# Designing a minibinder for a legume protein

The target is a polysaccharide biosynthesis domain-containing protein, or possibly one domain of it, from the legume tribe Phaseoleae.

Target sequence: MEGKNVVVIHDVSREINVRILEWSLHGLSLVPGDVLTLIAVMHQVVTPMGYKSSVDSRLMFGANQKMVEAQVARKKEKYMNNEDIARTFQLYKSEKVGLKIDLALGSSLKAVALKSALKLKATWLILDRKMKNDEEYFLQKLSCVTGVLEVCKFKHFDTYTD

Starting minibinder: MKRRKVYRVRLRDPGGSKALSLSFRSESPTDFRIEIRYGDKQWNVYLYDFEDEVALSIFFTLVEFLAEKNGWKAEEEEEEEEE

Folding the sequences together gives this model.
Amino acid sequence: MEGKNVVVIHDVSREINVRILEWSLHGLSLVPGDVLTLIAVMHQVVTPMGYKSSVDSRLMFGANQKMVEAQVARKKEKYMNNEDIARTFQLYKSEKVGLKIDLALGSSLKAVALKSALKLKATWLILDRKMKNDEEYFLQKLSCVTGVLEVCKFKHFDTYTD
Amino acid sequence: MKRRKVYRVRLRDPGGSKALSLSFRSESPTDFRIEIRYGDKQWNVYLYDFEDEVALSIFFTLVEFLAEKNGWKAEEEEEEEEE
């Protein structure tokens, strides 16, 4: 039995919206054997001077390298200790559906997203909202292309309704 | 014949029976994976288009951060080579 392999691409500059993960469970009818992997992509860091610096190994020296290392550690700890994320892991576990929340580093959001989809053999690819104009790029480059969904654009402002 | 370096570190939760296991491995000359395990939970950090020295520095920084922040102690450190 082949399971669904859903890959969600998230730009790490925004907080993870767990409603996307909750929607995916029911909206994609995930069943035991299916796996959803959220890839939080770090392609830029903000320097102490307030401007953005690329996560590019060829340009990492001294203070910039230390800054990236610190950001990786902080983001990983944050995801490991976040209550909403922990609750989402419990929800997926109760449904016997795999859930992974991983970090990926590289200089280009598109390139990291493409490599991640190929490496994980995605059957569904849900792109970050920053990439809404990049759908043709992925459709041209993925031979086993699955759908691209912008499922929570209108839900981002619903925090006060509950 | 390709040789790939794998680094493994175990950190023990001083109040628990489980260890946090971290591993670093090369998937290609420029792509690397850091795997973190605790009980039945697993997390990854992927590094795309990195030089190996930079990728390894990130790995050990993450190890030290998790150890210090959570009060865990290193129980075991290994360097291995895999085909």
């Amino acid at each position: 039995m082949e399971g669904k392999n859903v890959v969600v691409i998230h730009d790490v500059s925004r907080e993870i919206n767990v409603r996307i993960l909750e929607w995916s469970l029911h909206g994609l009818s995930l069943v035991p054997g299916d796996v959803l992997t959220l890839i939080a992509v770090m392609h830029q860091v903000v320097t102490p001077m307030g401007y953005k610096s690329s996560v590019d190994s060829r340009l990492m020296f001294g203070a910039n390298q230390k800054m990236v290392e610190a950001q990786v550690a902080r983001k990983k700890e944050k995801y490991m200790n976040n209550e909403d994320i922990a609750r989402t892991f419990q929800l997926y576990k109760s449904e016997k559906v795999g859930l992974k929340i991983d970090l990926a580093l590289g200089s280009s959001l598109k390139a990291v997203a493409l490599k991640s989809a190929l490496k994980l053999k995605a059957t569904w690819l849900i792109l970050d909202r920053k990439m809404k104009n990049d759908e043709e790029y992925f459709l041209q480059k993925l031979s086993c292309v699955t759908g691209v969904l912008e499922v929570c654009k209108f839900k981002h402002f619903d925090t006060y309704t509950d | 014949m390709k040789r790939r370096k794998v680094y493994r570190v175990r950190l023990r939760d001083p109040g628990g029976s489980k260890a946090l296991s971290l591993s670093f491995r090369s998937e290609s000359p420029t792509d690397f994976r850091i795997e973190i395990r605790y009980g039945d939970k697993q997390w990854n950090v992927y590094l795309y288009d990195f030089e190996d020295e930079v990728a390894l520095s990130i790995f050990f920084t993450l190890v030290e951060f998790l150890a210090e922040k959570n009060g865990w102690k290193a129980e075991e450190e290994e360097e291995e080579e895999e085909e």

The site combines an exposed strand edge, target residues 102 to 105, with a helix running from Gln65 to Asn81. Target Lys115 and Lys119 flank the strand. The binder pairs its fourth strand with that edge and lays its helix against the target's.

All structures and binding effects described here are inferred by computation, not observed. Each design modifies the template, meaning the best sequence so far.

## 1. F65M

Phe65, in the binder's helix, rests against target Ala73 and Glu77. Given F65M, the design is expected to bind about as well as the template, which stays.

Methionine keeps Ala73 and trades Glu77 for target Ala70. A flexible hydrophobic side chain apparently covers this surface as well as a ring does.

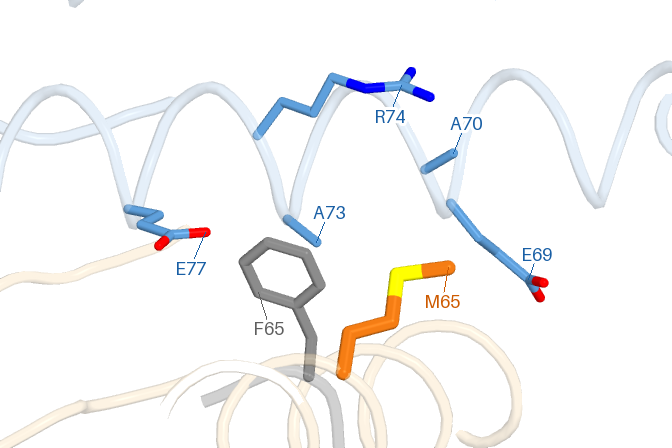
F65M near target Ala70, Ala73 and Glu77, with the old side chain gray, the new one orange and target residues blue. The close-ups each come from a single predicted structure, whose polar contacts are dashed; the text goes by what most predictions agree on, which may be fewer bonds.

## 2. E27K

Glu27, on the binder's second strand, forms a salt bridge with target Lys119. With E27K introduced, predicted affinity falls sharply, and the change is discarded.

The bridge disappears, and binder Tyr48 also loses Lys119. Reversing the charge probably turns attraction into repulsion.

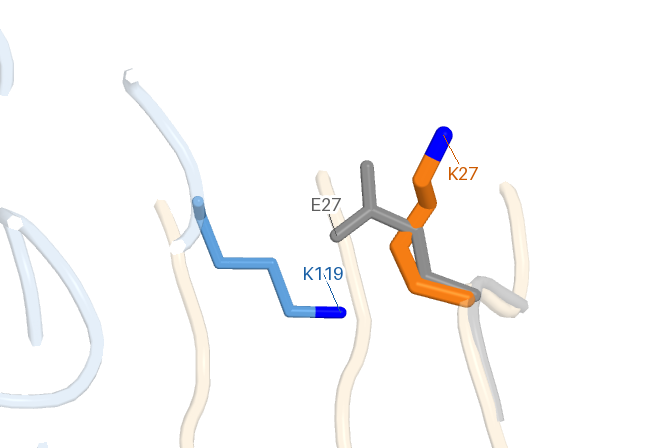
E27K beside target Lys119.

## 3. L66E

Leu66, in the binder's helix, has no lasting contact with the target. Of the template and the L66E variant, the better predicted binder is the variant, which becomes the template.

Glutamate lies against target Lys76 and forms a salt bridge with it. Giving this lysine a polar partner seems to outweigh the like charge of nearby target Glu77.

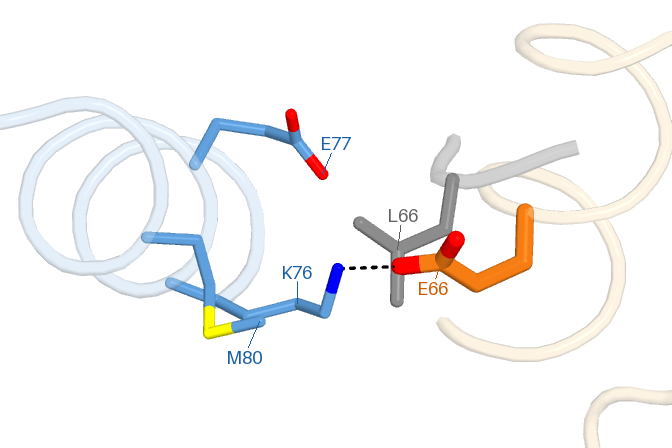
L66E with target Lys76, Glu77 and Met80.

## 4. S26P/W43L/V54N

On the binder's strands, Ser26 makes no steady contact, and Trp43 now only grazes target Ile101 and Asp102. Binder Val54, early in the helix, touches target Met60. Given S26P/W43L/V54N, the design is expected to surpass the template, and all three changes carry forward.

Leu43 settles against target Tyr79 and Met80. Asn54 hydrogen-bonds to target Ser57, Gln65 and the Met60 backbone, while Pro26 makes no steady contact. Binder Ile36 and Lys41 also reach Met80. Better hydrophobic fit and added hydrogen bonds are both plausible causes, but no change is tested alone.

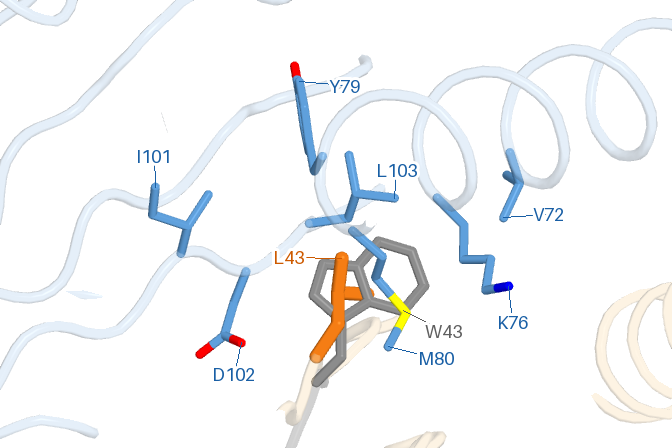
W43L among target Tyr79, Met80, Ile101 and Asp102.

## 5. Y46F/I58K/E66Y

Binder Tyr46 pairs with the target strand and touches target Asp102, Ala104 and Lys119. In the binder's helix, Ile58 meets target Glu69, and Glu66 bridges to target Lys76. With Y46F/I58K/E66Y introduced, computed affinity drops steeply, so the template stands.

Phe46 preserves the pairing, and Lys58 gains a salt bridge with Glu69. Tyr66 contacts target Ala73 and Lys76 without a bridge, and binder residues 51 and 54 lose hydrogen bonds to target Ser57. The cost cannot be assigned to one change, but a new salt bridge clearly does not guarantee improvement.

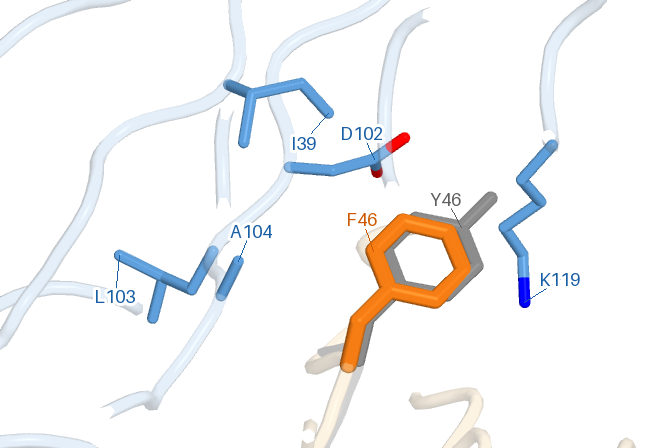
Y46F with target Ile39, Asp102, Leu103, Ala104 and Lys119.

## 6. F32Y

Phe32, on the binder's third strand, does not engage the target. Between the template and the F32Y variant, the prediction favors neither, and the template is kept.

Tyrosine also stays clear of the target, so its hydroxyl presumably adds nothing to the interface.

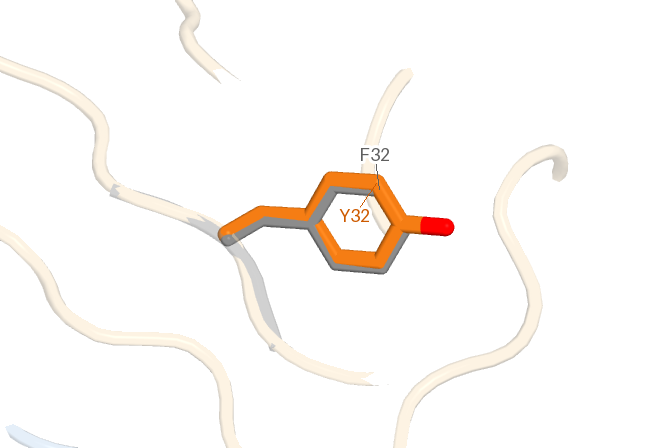
F32Y, with no target residue close enough to draw.

## 7. S23V/K41Q/E66T

Binder Ser23, on the second strand, lacks steady contacts. Binder Lys41, on the fourth, hydrogen-bonds to the backbone of target Met80, and binder Glu66 pairs with target Lys76. Given S23V/K41Q/E66T, the design is expected to match the template, which remains.

Val23 stays out of contact, Gln41 retains the bond to Met80, and Thr66 hydrogen-bonds to Lys76. Neutral polar groups seem able to replace both charges.

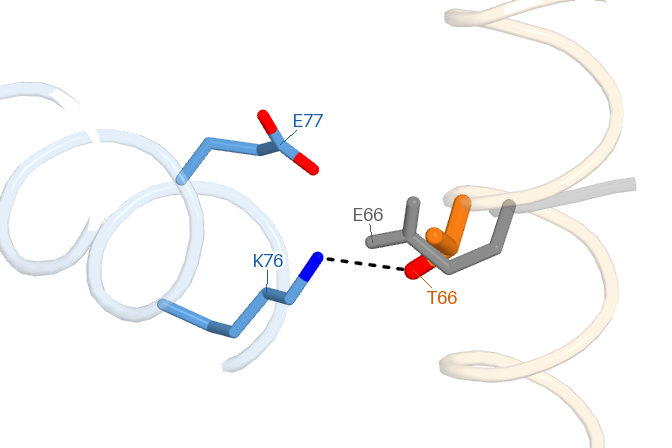
E66T beside target Lys76 and Glu77.

## 8. S57G

The binder's Ser57, in its helix, hydrogen-bonds to target Glu69. With S57G introduced, modelled affinity holds steady, and the template keeps serine.

Glycine only brushes target Gln65 and Glu69, while binder Ile58 shifts from Glu69 to target Val72. The lost bond may be worth little because water competes for such polar groups.

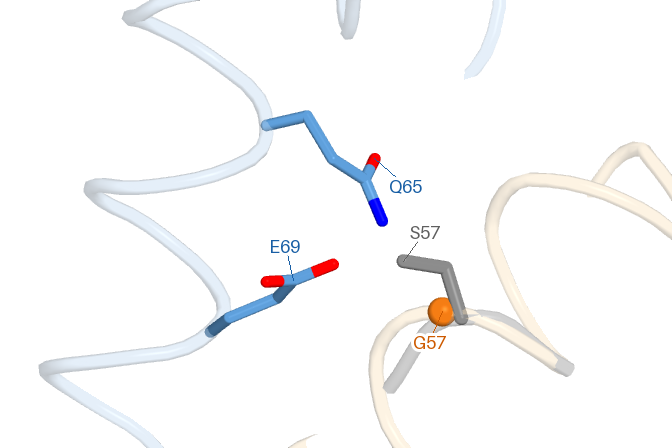
S57G near target Gln65 and Glu69.

## 9. L62Q

Leu62, in the binder's helix, nestles against target Val72 and Ala73. Of the template and the L62Q variant, the template is by far the better predicted binder and is retained.

The variant cannot be placed reliably on the target, so its contacts are unknown. A polar amide likely suits this hydrophobic patch poorly, since burying it sheds water without supplying hydrogen-bond partners.

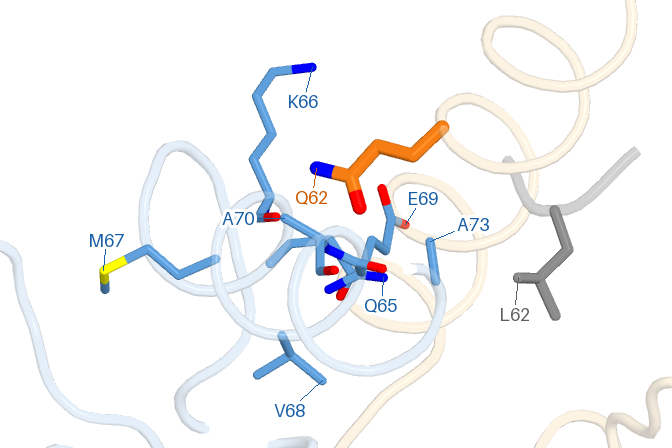
L62Q, overlaid on the template's pose, near target Val68, Glu69, Ala70 and Ala73.

## 10. Y38I/K41Q/E77R

On the binder's strands, Tyr38 skims target Met80, Lys41 bonds to that residue's backbone, and the binder's own Glu77 makes no steady contact. Given Y38I/K41Q/E77R, the design is expected to equal the template, and nothing carries forward.

Ile38 leans on Met80, Gln41 keeps the hydrogen bond, and Arg77 remains disengaged. Binder Asn54 loses its packing with target Met60, so small gains and losses may cancel.

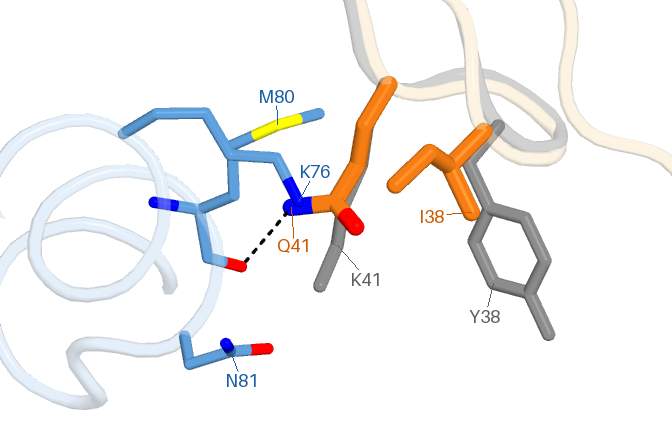
K41Q and Y38I with target Lys76, Met80 and Asn81.

## 11. E66T

Binder Glu66 bridges to target Lys76 while sitting near the like-charged target Glu77. With E66T introduced alone, predicted affinity is essentially unchanged, and glutamate stays.

Threonine hydrogen-bonds to Lys76 and removes the unfavorable charge pair. Together with design 3, this suggests that Lys76 benefits from a polar partner, which need not be charged.

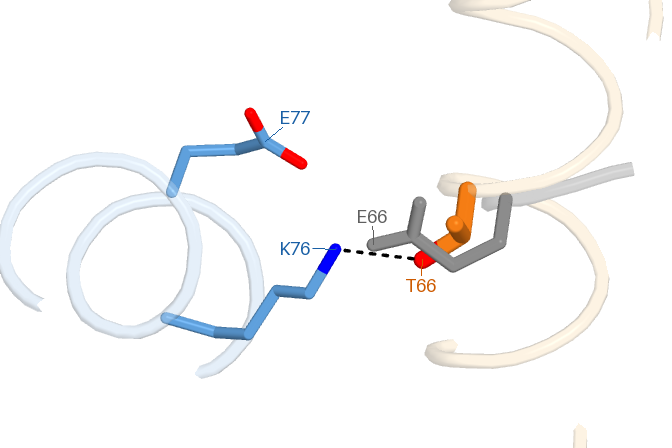
E66T with target Lys76 and Glu77.

## 12. K41Q/E51S/S57G

Binder Lys41 bonds to the backbone of target Met80. Glu51, in a binder loop, uses its backbone to bond to target Ser57, and the binder's Ser57 bonds to target Glu69. Of the template and the K41Q/E51S/S57G variant, neither is the better predicted binder, so the template continues.

Gln41 keeps its bond and also lies against Met80, while Gly57 again gives up the bond to Glu69. Ser51 preserves its backbone interaction, which probably explains why that side chain can vary.

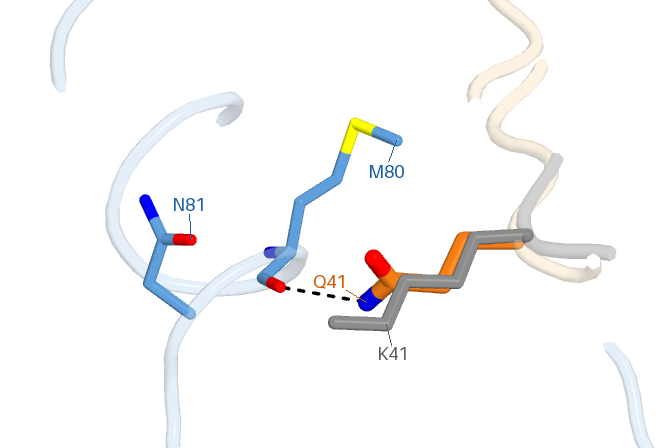
K41Q near target Met80 and Asn81.

## 13. F32Y/R33Q/S57G

Phe32 and Arg33, on the binder's third strand, have no persistent target contacts, while binder Ser57 bonds to target Glu69. Given F32Y/R33Q/S57G, the design is expected to bind much like the template, which is kept.

Tyr32 and Gln33 stay off the interface, and Gly57 behaves as in design 8. Combining these changes reveals no hidden benefit.

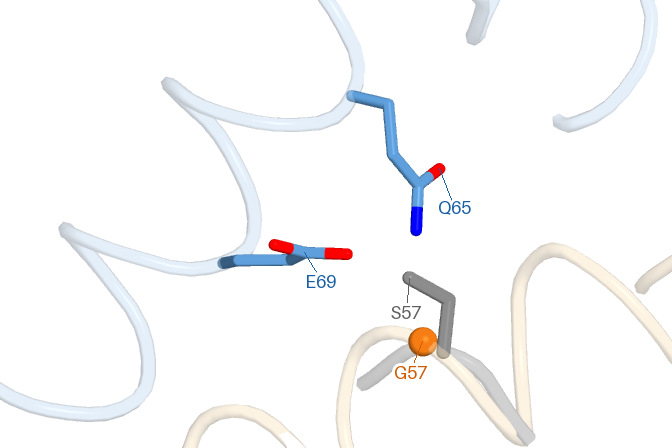
S57G beside target Gln65 and Glu69.

## 14. N44R/S57N/L62I

Binder Asn44 touches target Asp102 and pairs with the backbone of target Leu103. Binder Ser57 bonds to target Glu69, and binder Leu62 covers target Val72 and Ala73. With N44R/S57N/L62I introduced, computed affinity falls, and the changes are dropped.

Arg44 gains a salt bridge with Asp102 but approaches the positive target Lys100. Asn57 lacks the Glu69 bond, Ile62 loses Ala73, and binder Asn54 loses its hydrogen bonds to target Met60 and Gln65. Since glycine is tolerated at 57, the missing Glu69 bond is an unlikely sole cause. Repulsion or a poorer helix fit may contribute, but neither is isolated.

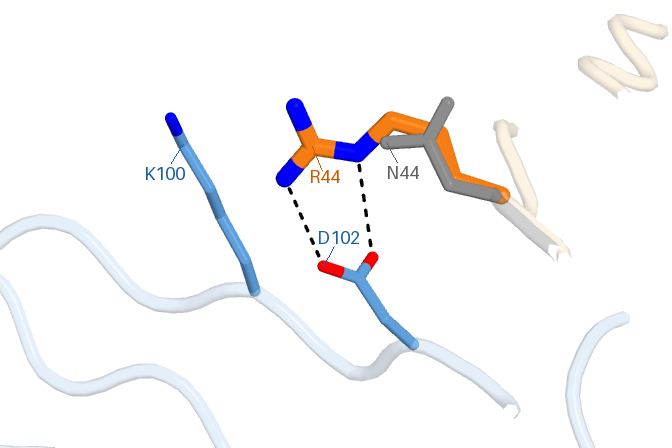
N44R with target Lys100 and Asp102.

## 15. Q42E

Gln42, on the binder's fourth strand, makes only glancing contact with target Ile101. Between the template and the Q42E variant, the prediction again shows no preference, and the template stands.

Glutamate hovers near target Met80, Lys100 and Ile101 without forming a salt bridge. It is probably too peripheral for its charge to matter.

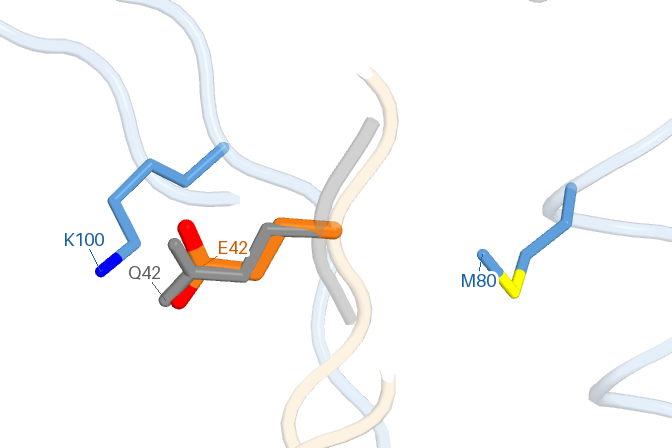
Q42E near target Met80 and Lys100.

## What the target wants

The best design overall is design 4, carrying S26P/W43L/V54N/L66E. It is predicted to bind better than the starting sequence, with a confidently modelled interface.

Final sequence: MKRRKVYRVRLRDPGGSKALSLSFRPESPTDFRIEIRYGDKQLNVYLYDFEDENALSIFFTLVEFEAEKNGWKAEEEEEEEEE

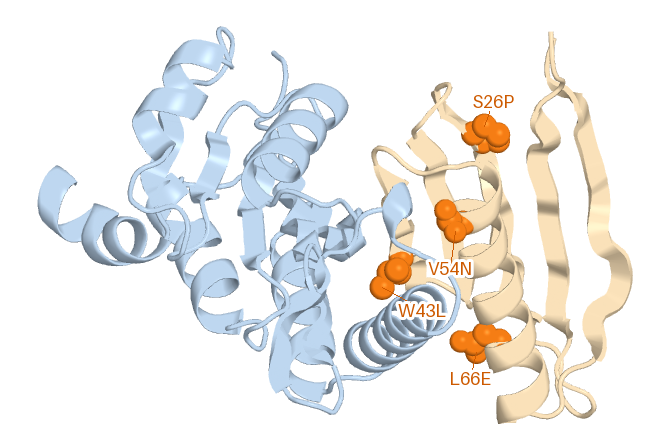
The final complex, with the target pale blue, the binder pale orange and side chains that differ from the start shown as orange spheres.

The modelled interface rests on backbone pairing between binder Asn44, Tyr46 and Tyr48 and target Leu103 and Leu105. Binder Val45, Leu47 and Phe50 add hydrophobic cover, while Asp31 and Asp49 bridge to target Lys115. Most of these positions are never varied, so their side-chain needs remain untested.

The predictions favor an acid at binder position 27 for target Lys119, leucine at 62 for target Val72 and Ala73, and glutamate or threonine at 66 for target Lys76. They also favor, as part of a joint change, leucine at 43 against target Tyr79 and Met80 and asparagine at 54 among target Ser57, Met60 and Gln65. Binder position 65 accepts phenylalanine or methionine, 41 lysine or glutamine, and 57 serine or glycine.

The predictions argue most clearly against a positive charge at binder position 27 and a polar side chain at 62. They also disfavor the combinations Y46F/I58K/E66Y and N44R/S57N/L62I, each of which adds a salt bridge while disturbing the hydrogen bonds around binder Asn54.